A glutamine in a loop of the ribonuclease P protein component sits where all three complementarity-determining regions (CDRs) of a 124-residue nanobody meet this target.

Target sequence: MRYIKSNRLTRIVKRSEYLRVKRRGTSVAESGLVIQAAPVANSSSYLQPRVGFTVSKRVGNAVKRNRARRRLKSIASDVLPKEGFQAWDYVFIGRLVTLDRPYDLLLEDARAALRKIHQKTI

Starting binder sequence: QVQLVESGGGLVQAGGSLRLSCAASGFTSNGYITAWFRRAPGKEREFVAAIIEFIDLTYYTDSVKGRFTISRDHAKNTVSLQMNSLRPEDTAVYYCARTSVRKNPVEPSNQAYWGQGTRVTVSA

Nothing is measured in a laboratory; every structure and outcome is a computed prediction. Numbering is sequential along each chain and follows no antibody scheme.

That glutamine, target Gln86, initially lies against binder Ile33 and Ile52 and shares a backbone hydrogen bond with binder Val101. Each step edits the incumbent, the best design so far, and is compared with it.

## Step 1: P105V

With P105V in place, the binder is predicted to underperform the incumbent by a wide margin. Pro105 in CDR3 rests against target Leu47, whereas the valine variant cannot be placed reliably. Valine is also nonpolar, so the loss may reflect the backbone restraint of the proline ring.

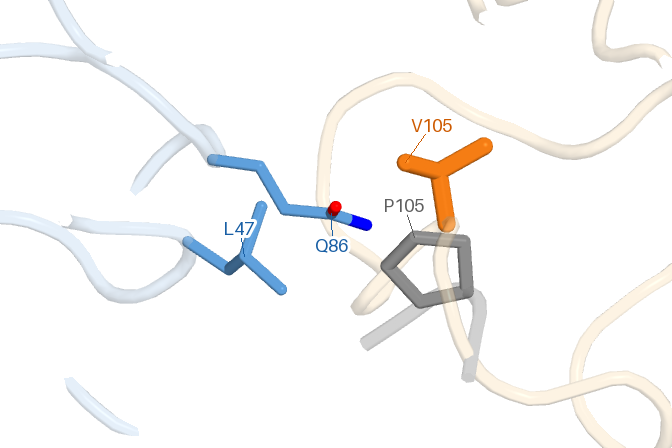
P105V is shown with the old side chain in gray, the new one in orange, and target Leu47 and Gln86 in blue. In every panel, a dashed line is a polar contact in that particular model; the description keeps to bonds found in a majority of the models.

## Step 2: I52T/K103V

With I52T/K103V in place, predicted engagement of the target is far worse. Ile52 in CDR2 lies against target Gln86, which Lys103 in CDR3 only grazes. No dependable pose remains, and the effects of the two edits cannot be separated.

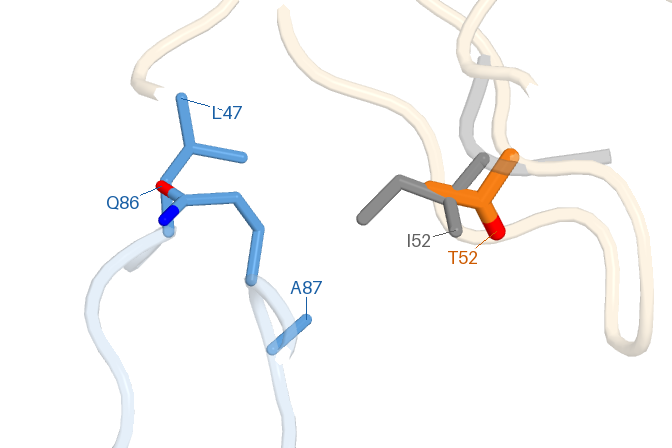
I52T is overlaid on the incumbent's pose beside target Leu47, Gln86 and Ala87.

## Step 3: L57N/N104D

When L57N/N104D is modeled, the complex is stabilized, and the variant becomes the incumbent. Leu57 in CDR2 only skims the target loop around Asn42, while Asn57 packs against that residue and hydrogen-bonds to the target's Ala41 backbone. Binder Tyr59 also gains contact with target Tyr46. CDR3 position 104 stays marginal to target Leu47 and Gln86. The new hydrogen bond plausibly helps, although neither edit is tested alone.

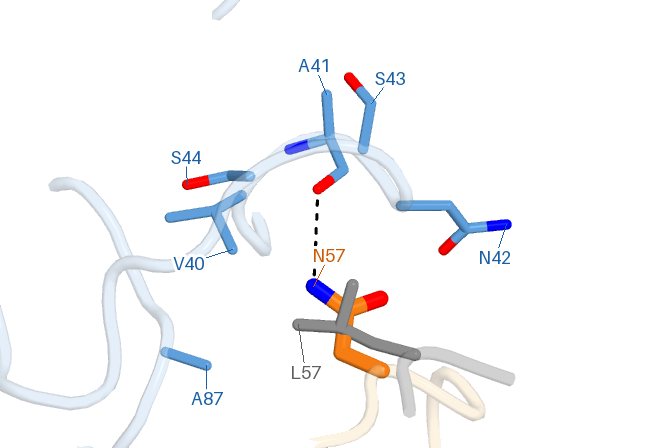
L57N is shown with target Val40 through Ser44 and Ala87.

## Step 4: R102Y/S109Y

With R102Y/S109Y in place, the binder is expected to underperform the incumbent. Arg102 in CDR3 lies against target Phe85 and forms a salt bridge with target Glu83, while Ser109 has no lasting contact. The variant's placement is uncertain. Tyrosine cannot supply the positive charge, a possible cause, but the second edit may contribute.

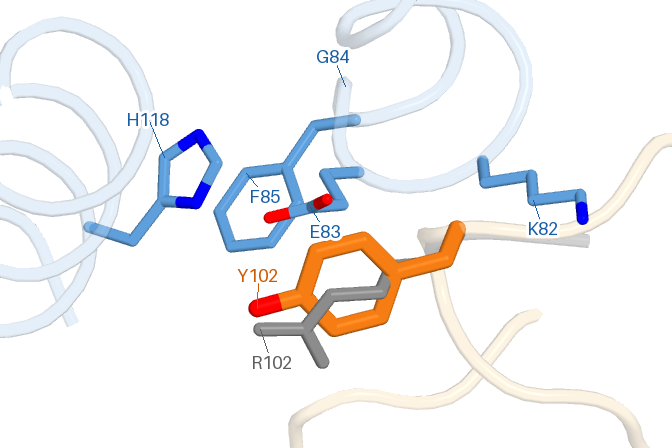
R102Y is shown with target Lys82 through Phe85 and His118.

## Step 5: N110H

With N110H in place, the target is predicted to be engaged less well than by the incumbent. Neither asparagine nor histidine at this CDR3 position touches the target consistently, so the contacts do not explain the decline.

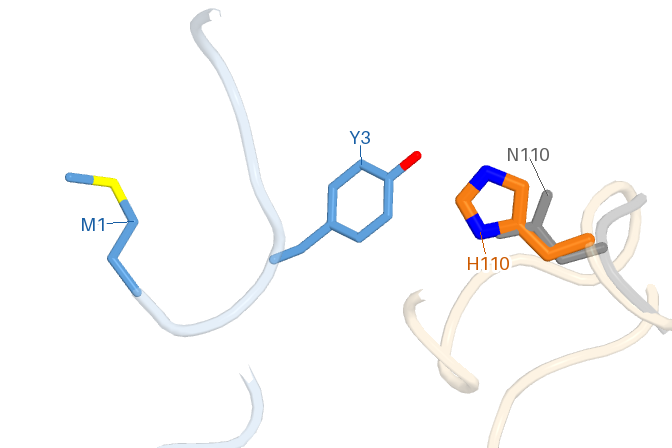
N110H is shown with target Met1 and Tyr3.

## Step 6: N57Y

When N57Y is modeled, the complex is stabilized, and the edit is carried forward. Binder Tyr57 keeps the contact with target Asn42, adds Val40, Tyr46 and Ala87, and hydrogen-bonds to the target backbone at Tyr46 instead of Ala41. The pose shifts: binder Phe54 gains target Phe85, and binder Tyr59 loses a hydrogen bond to the Tyr46 backbone. The larger ring probably helps by spanning two target loops while retaining a polar link.

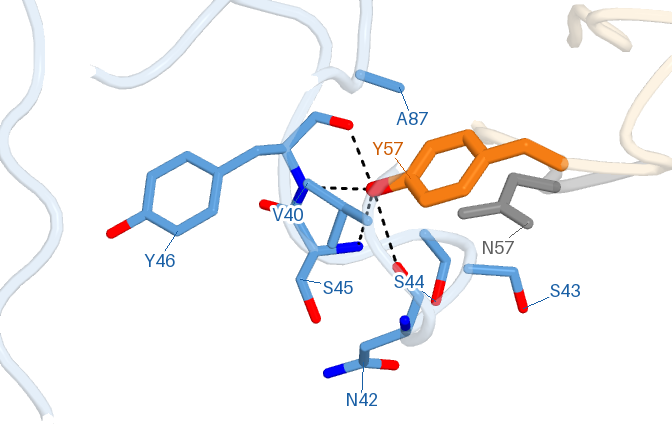
N57Y is shown with target Val40, Asn42 through Tyr46, and Ala87.

## Step 7: I55W/Y57M

With I55W/Y57M in place, the binder is predicted to fall far behind the incumbent, with no reliable pose. In CDR2, Ile55 rests on target Pro39 and Tyr57 spans the two loops. Tryptophan may crowd the first site, and methionine lacks the ring and hydroxyl offered at the second; either could be responsible.

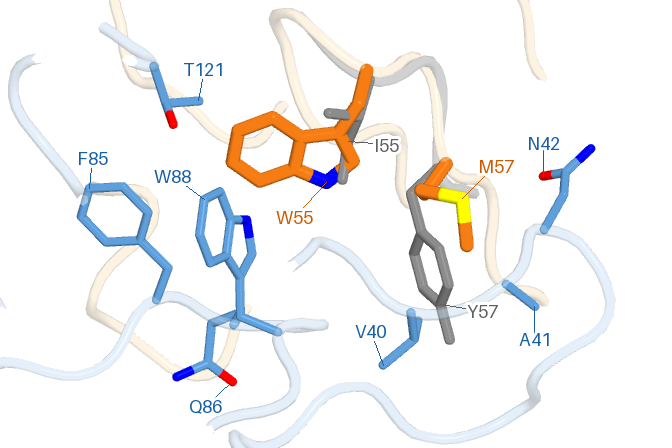
I55W/Y57M is shown with target residues including Val40, Asn42, Phe85 and Trp88.

## Step 8: R102N

With R102N in place, computed engagement is far worse, and the binder's position becomes uncertain. Asparagine is short and neutral, so it probably sacrifices both the salt bridge to target Glu83 and the reach across target Phe85.

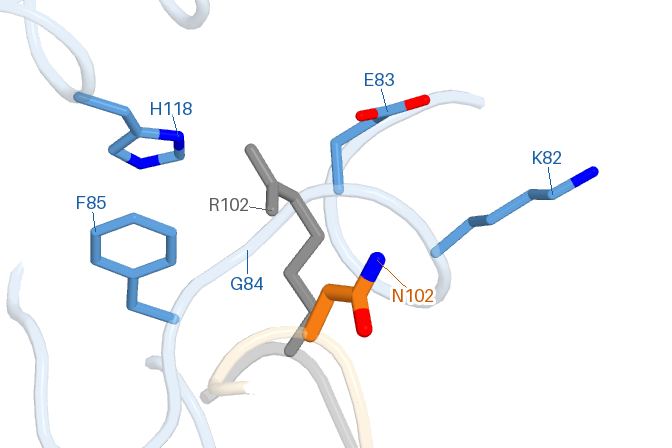
R102N is overlaid on the incumbent's pose beside target Lys82 through Phe85 and His118.

## Step 9: I52Y

When I52Y is modeled, the complex is strongly destabilized and has no well-defined arrangement. Binder Ile52 sits against target Gln86, where a tyrosine ring may be too large. The earlier loss with threonine, although confounded by a second edit, is compatible with a preference for a medium-sized aliphatic group.

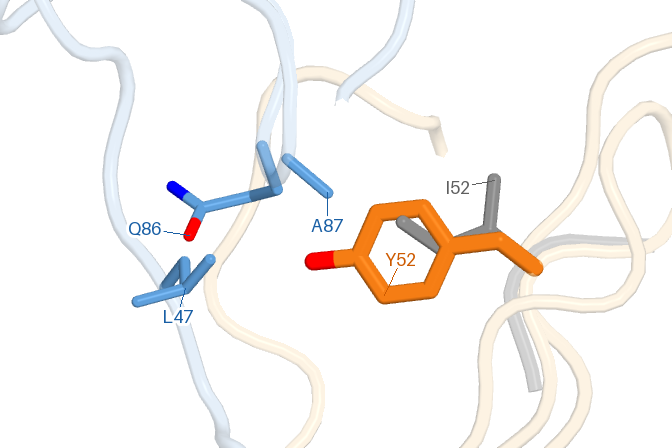
I52Y is shown with target Leu47, Gln86 and Ala87.

## Step 10: K103G

With K103G in place, the binder is predicted to underperform the incumbent severely and cannot be positioned with confidence. Binder Lys103 only brushes target Gln86, too little contact to explain the loss. Glycine may instead loosen CDR3.

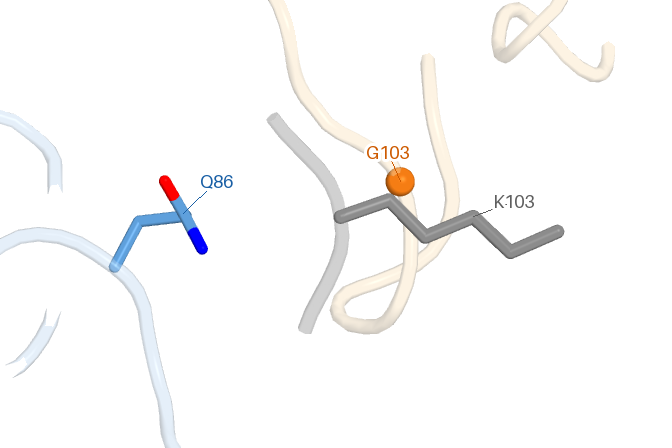
K103G is overlaid on the incumbent's pose beside target Gln86.

## Step 11: Y59F

With Y59F in place, the target is predicted to be engaged about as well as by the incumbent, which is retained. Phe59 in CDR2 preserves the contact with target Leu47 and adds target Ser45. The tyrosine hydroxyl therefore appears dispensable in this pose.

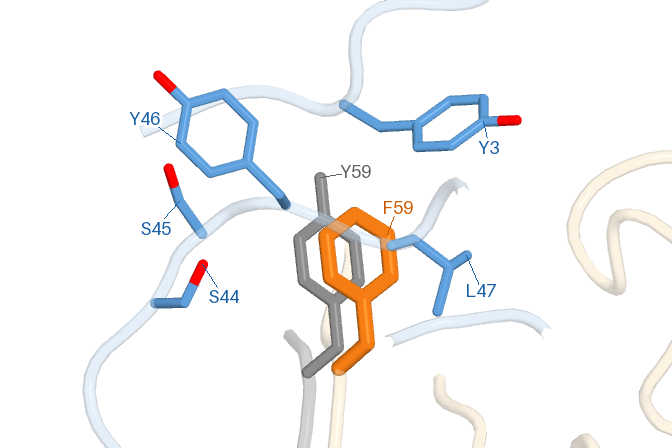
Y59F is shown with target Tyr3 and Ser44 through Leu47.

## Step 12: V101T

When V101T is modeled, the complex is greatly destabilized, leaving no trustworthy pose. Val101 in CDR3 packs against target Phe85 and pairs its backbone with target Gln86. Threonine is nearly the same size, which suggests that a hydroxyl in place of a methyl is poorly tolerated beside the aromatic ring.

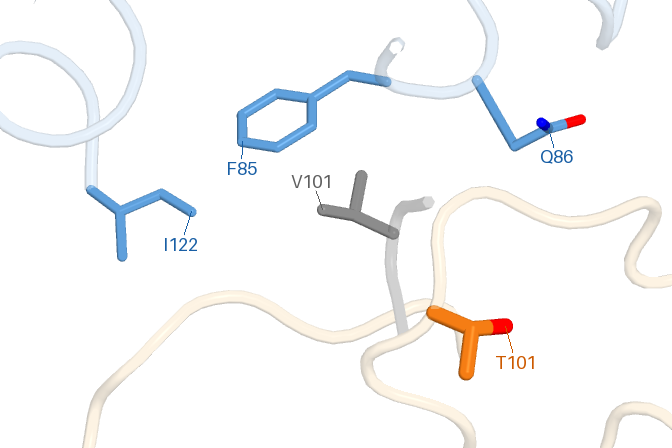
V101T is overlaid on the incumbent's pose beside target Phe85, Gln86 and Ile122.

## Step 13: Y57H/V101F

With Y57H/V101F in place, the binder is expected to trail the incumbent by far, and its placement is unresolved. Histidine may cover less of the target around Val40 and Tyr46, while phenylalanine may crowd target Phe85. Their individual costs are unknown.

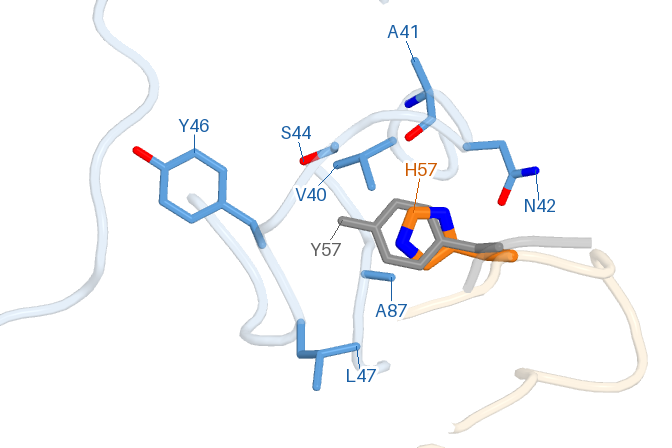
Y57H is shown with target residues including Val40, Asn42, Tyr46 and Ala87.

## Step 14: R102K/D104N

With R102K/D104N in place, predicted engagement improves, and both edits are carried forward. Binder Lys102 retains arginine's packing against target Glu83 and Phe85, along with the salt bridge. The restored binder Asn104 grazes target Gln48 as well as Leu47 and Gln86. These small contact differences do not explain the gain or assign it to either edit.

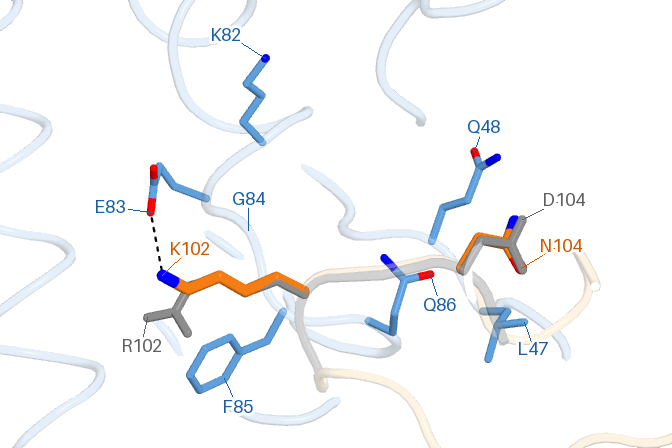
R102K/D104N is shown with target Leu47, Gln48 and Lys82 through Gln86.

## Step 15: Y59T/K103H

When Y59T/K103H is modeled, the complex is destabilized. Binder Thr59 still meets target Leu47, and binder His103 remains at the fringe of target Gln86. With the partners unchanged, the cause is unclear; a smaller surface at 59 or reduced charge at 103 could contribute.

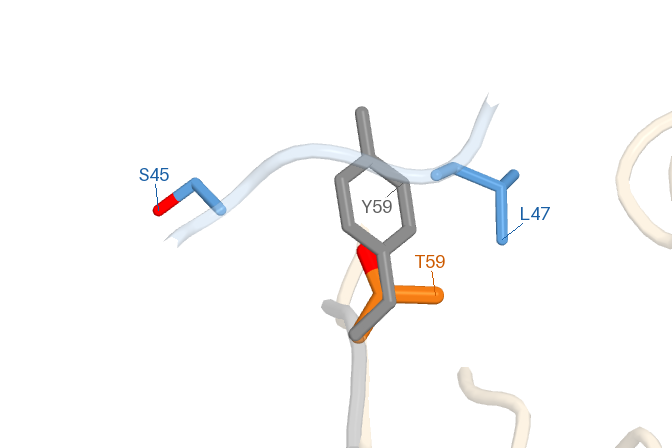
Y59T is shown with target Ser45 and Leu47.

## Step 16: V101W/N104Y

With V101W/N104Y in place, the binder is predicted to perform far below the incumbent and lacks a credible pose. Tryptophan may not fit where Val101 meets target Phe85, and tyrosine adds bulk where Asn104 lightly touches target Leu47, Gln48 and Gln86. Neither effect is isolated.

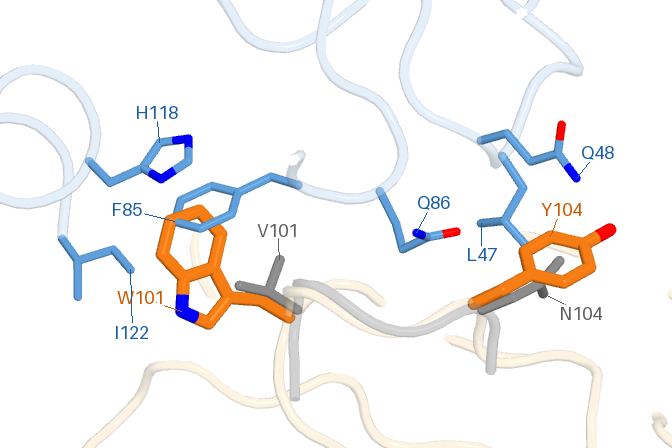
V101W/N104Y is overlaid on the incumbent's pose beside target residues including Leu47, Gln48, Phe85 and Gln86.

## Final design and target preferences

The best design is that of step 14, which differs from the start by L57Y/R102K. It is predicted to engage the target far better than the starting binder, with moderate confidence in the modeled interface.

Final binder sequence: QVQLVESGGGLVQAGGSLRLSCAASGFTSNGYITAWFRRAPGKEREFVAAIIEFIDYTYYTDSVKGRFTISRDHAKNTVSLQMNSLRPEDTAVYYCARTSVKKNPVEPSNQAYWGQGTRVTVSA

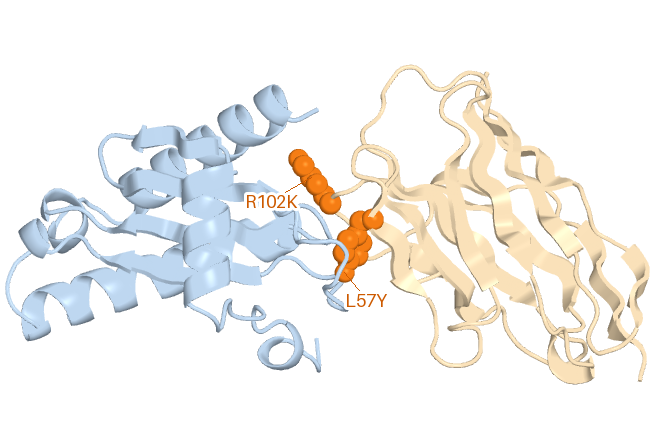
The final complex is shown with the target in pale blue, the binder in pale orange, and side chains that differ from the start as orange spheres.

The predictions favor a binder that holds two target loops together with the nearby Glu83. At target Phe85 and Gln86, they favor a small nonpolar valine at binder position 101 and isoleucine at 52, supported by binder Ile33 and Phe54, which are never varied. Target Glu83 appears to call for a long, positively charged side chain at 102, either lysine or arginine. Along the target loop from Val40 to Leu47, the preferred binder residues are tyrosine at 57 for broad packing and hydrogen bonds to the backbone, probably an aromatic ring at 59, and proline at 105, with Ile55 covering the adjacent target Pro39.

The predictions disfavor a neutral residue at 102, polarity at 101, a bulky ring at 52, glycine at 103, valine at 105 and histidine at 110. Large aromatics at 55 and 101 also look unfavorable, although that evidence comes only from paired edits.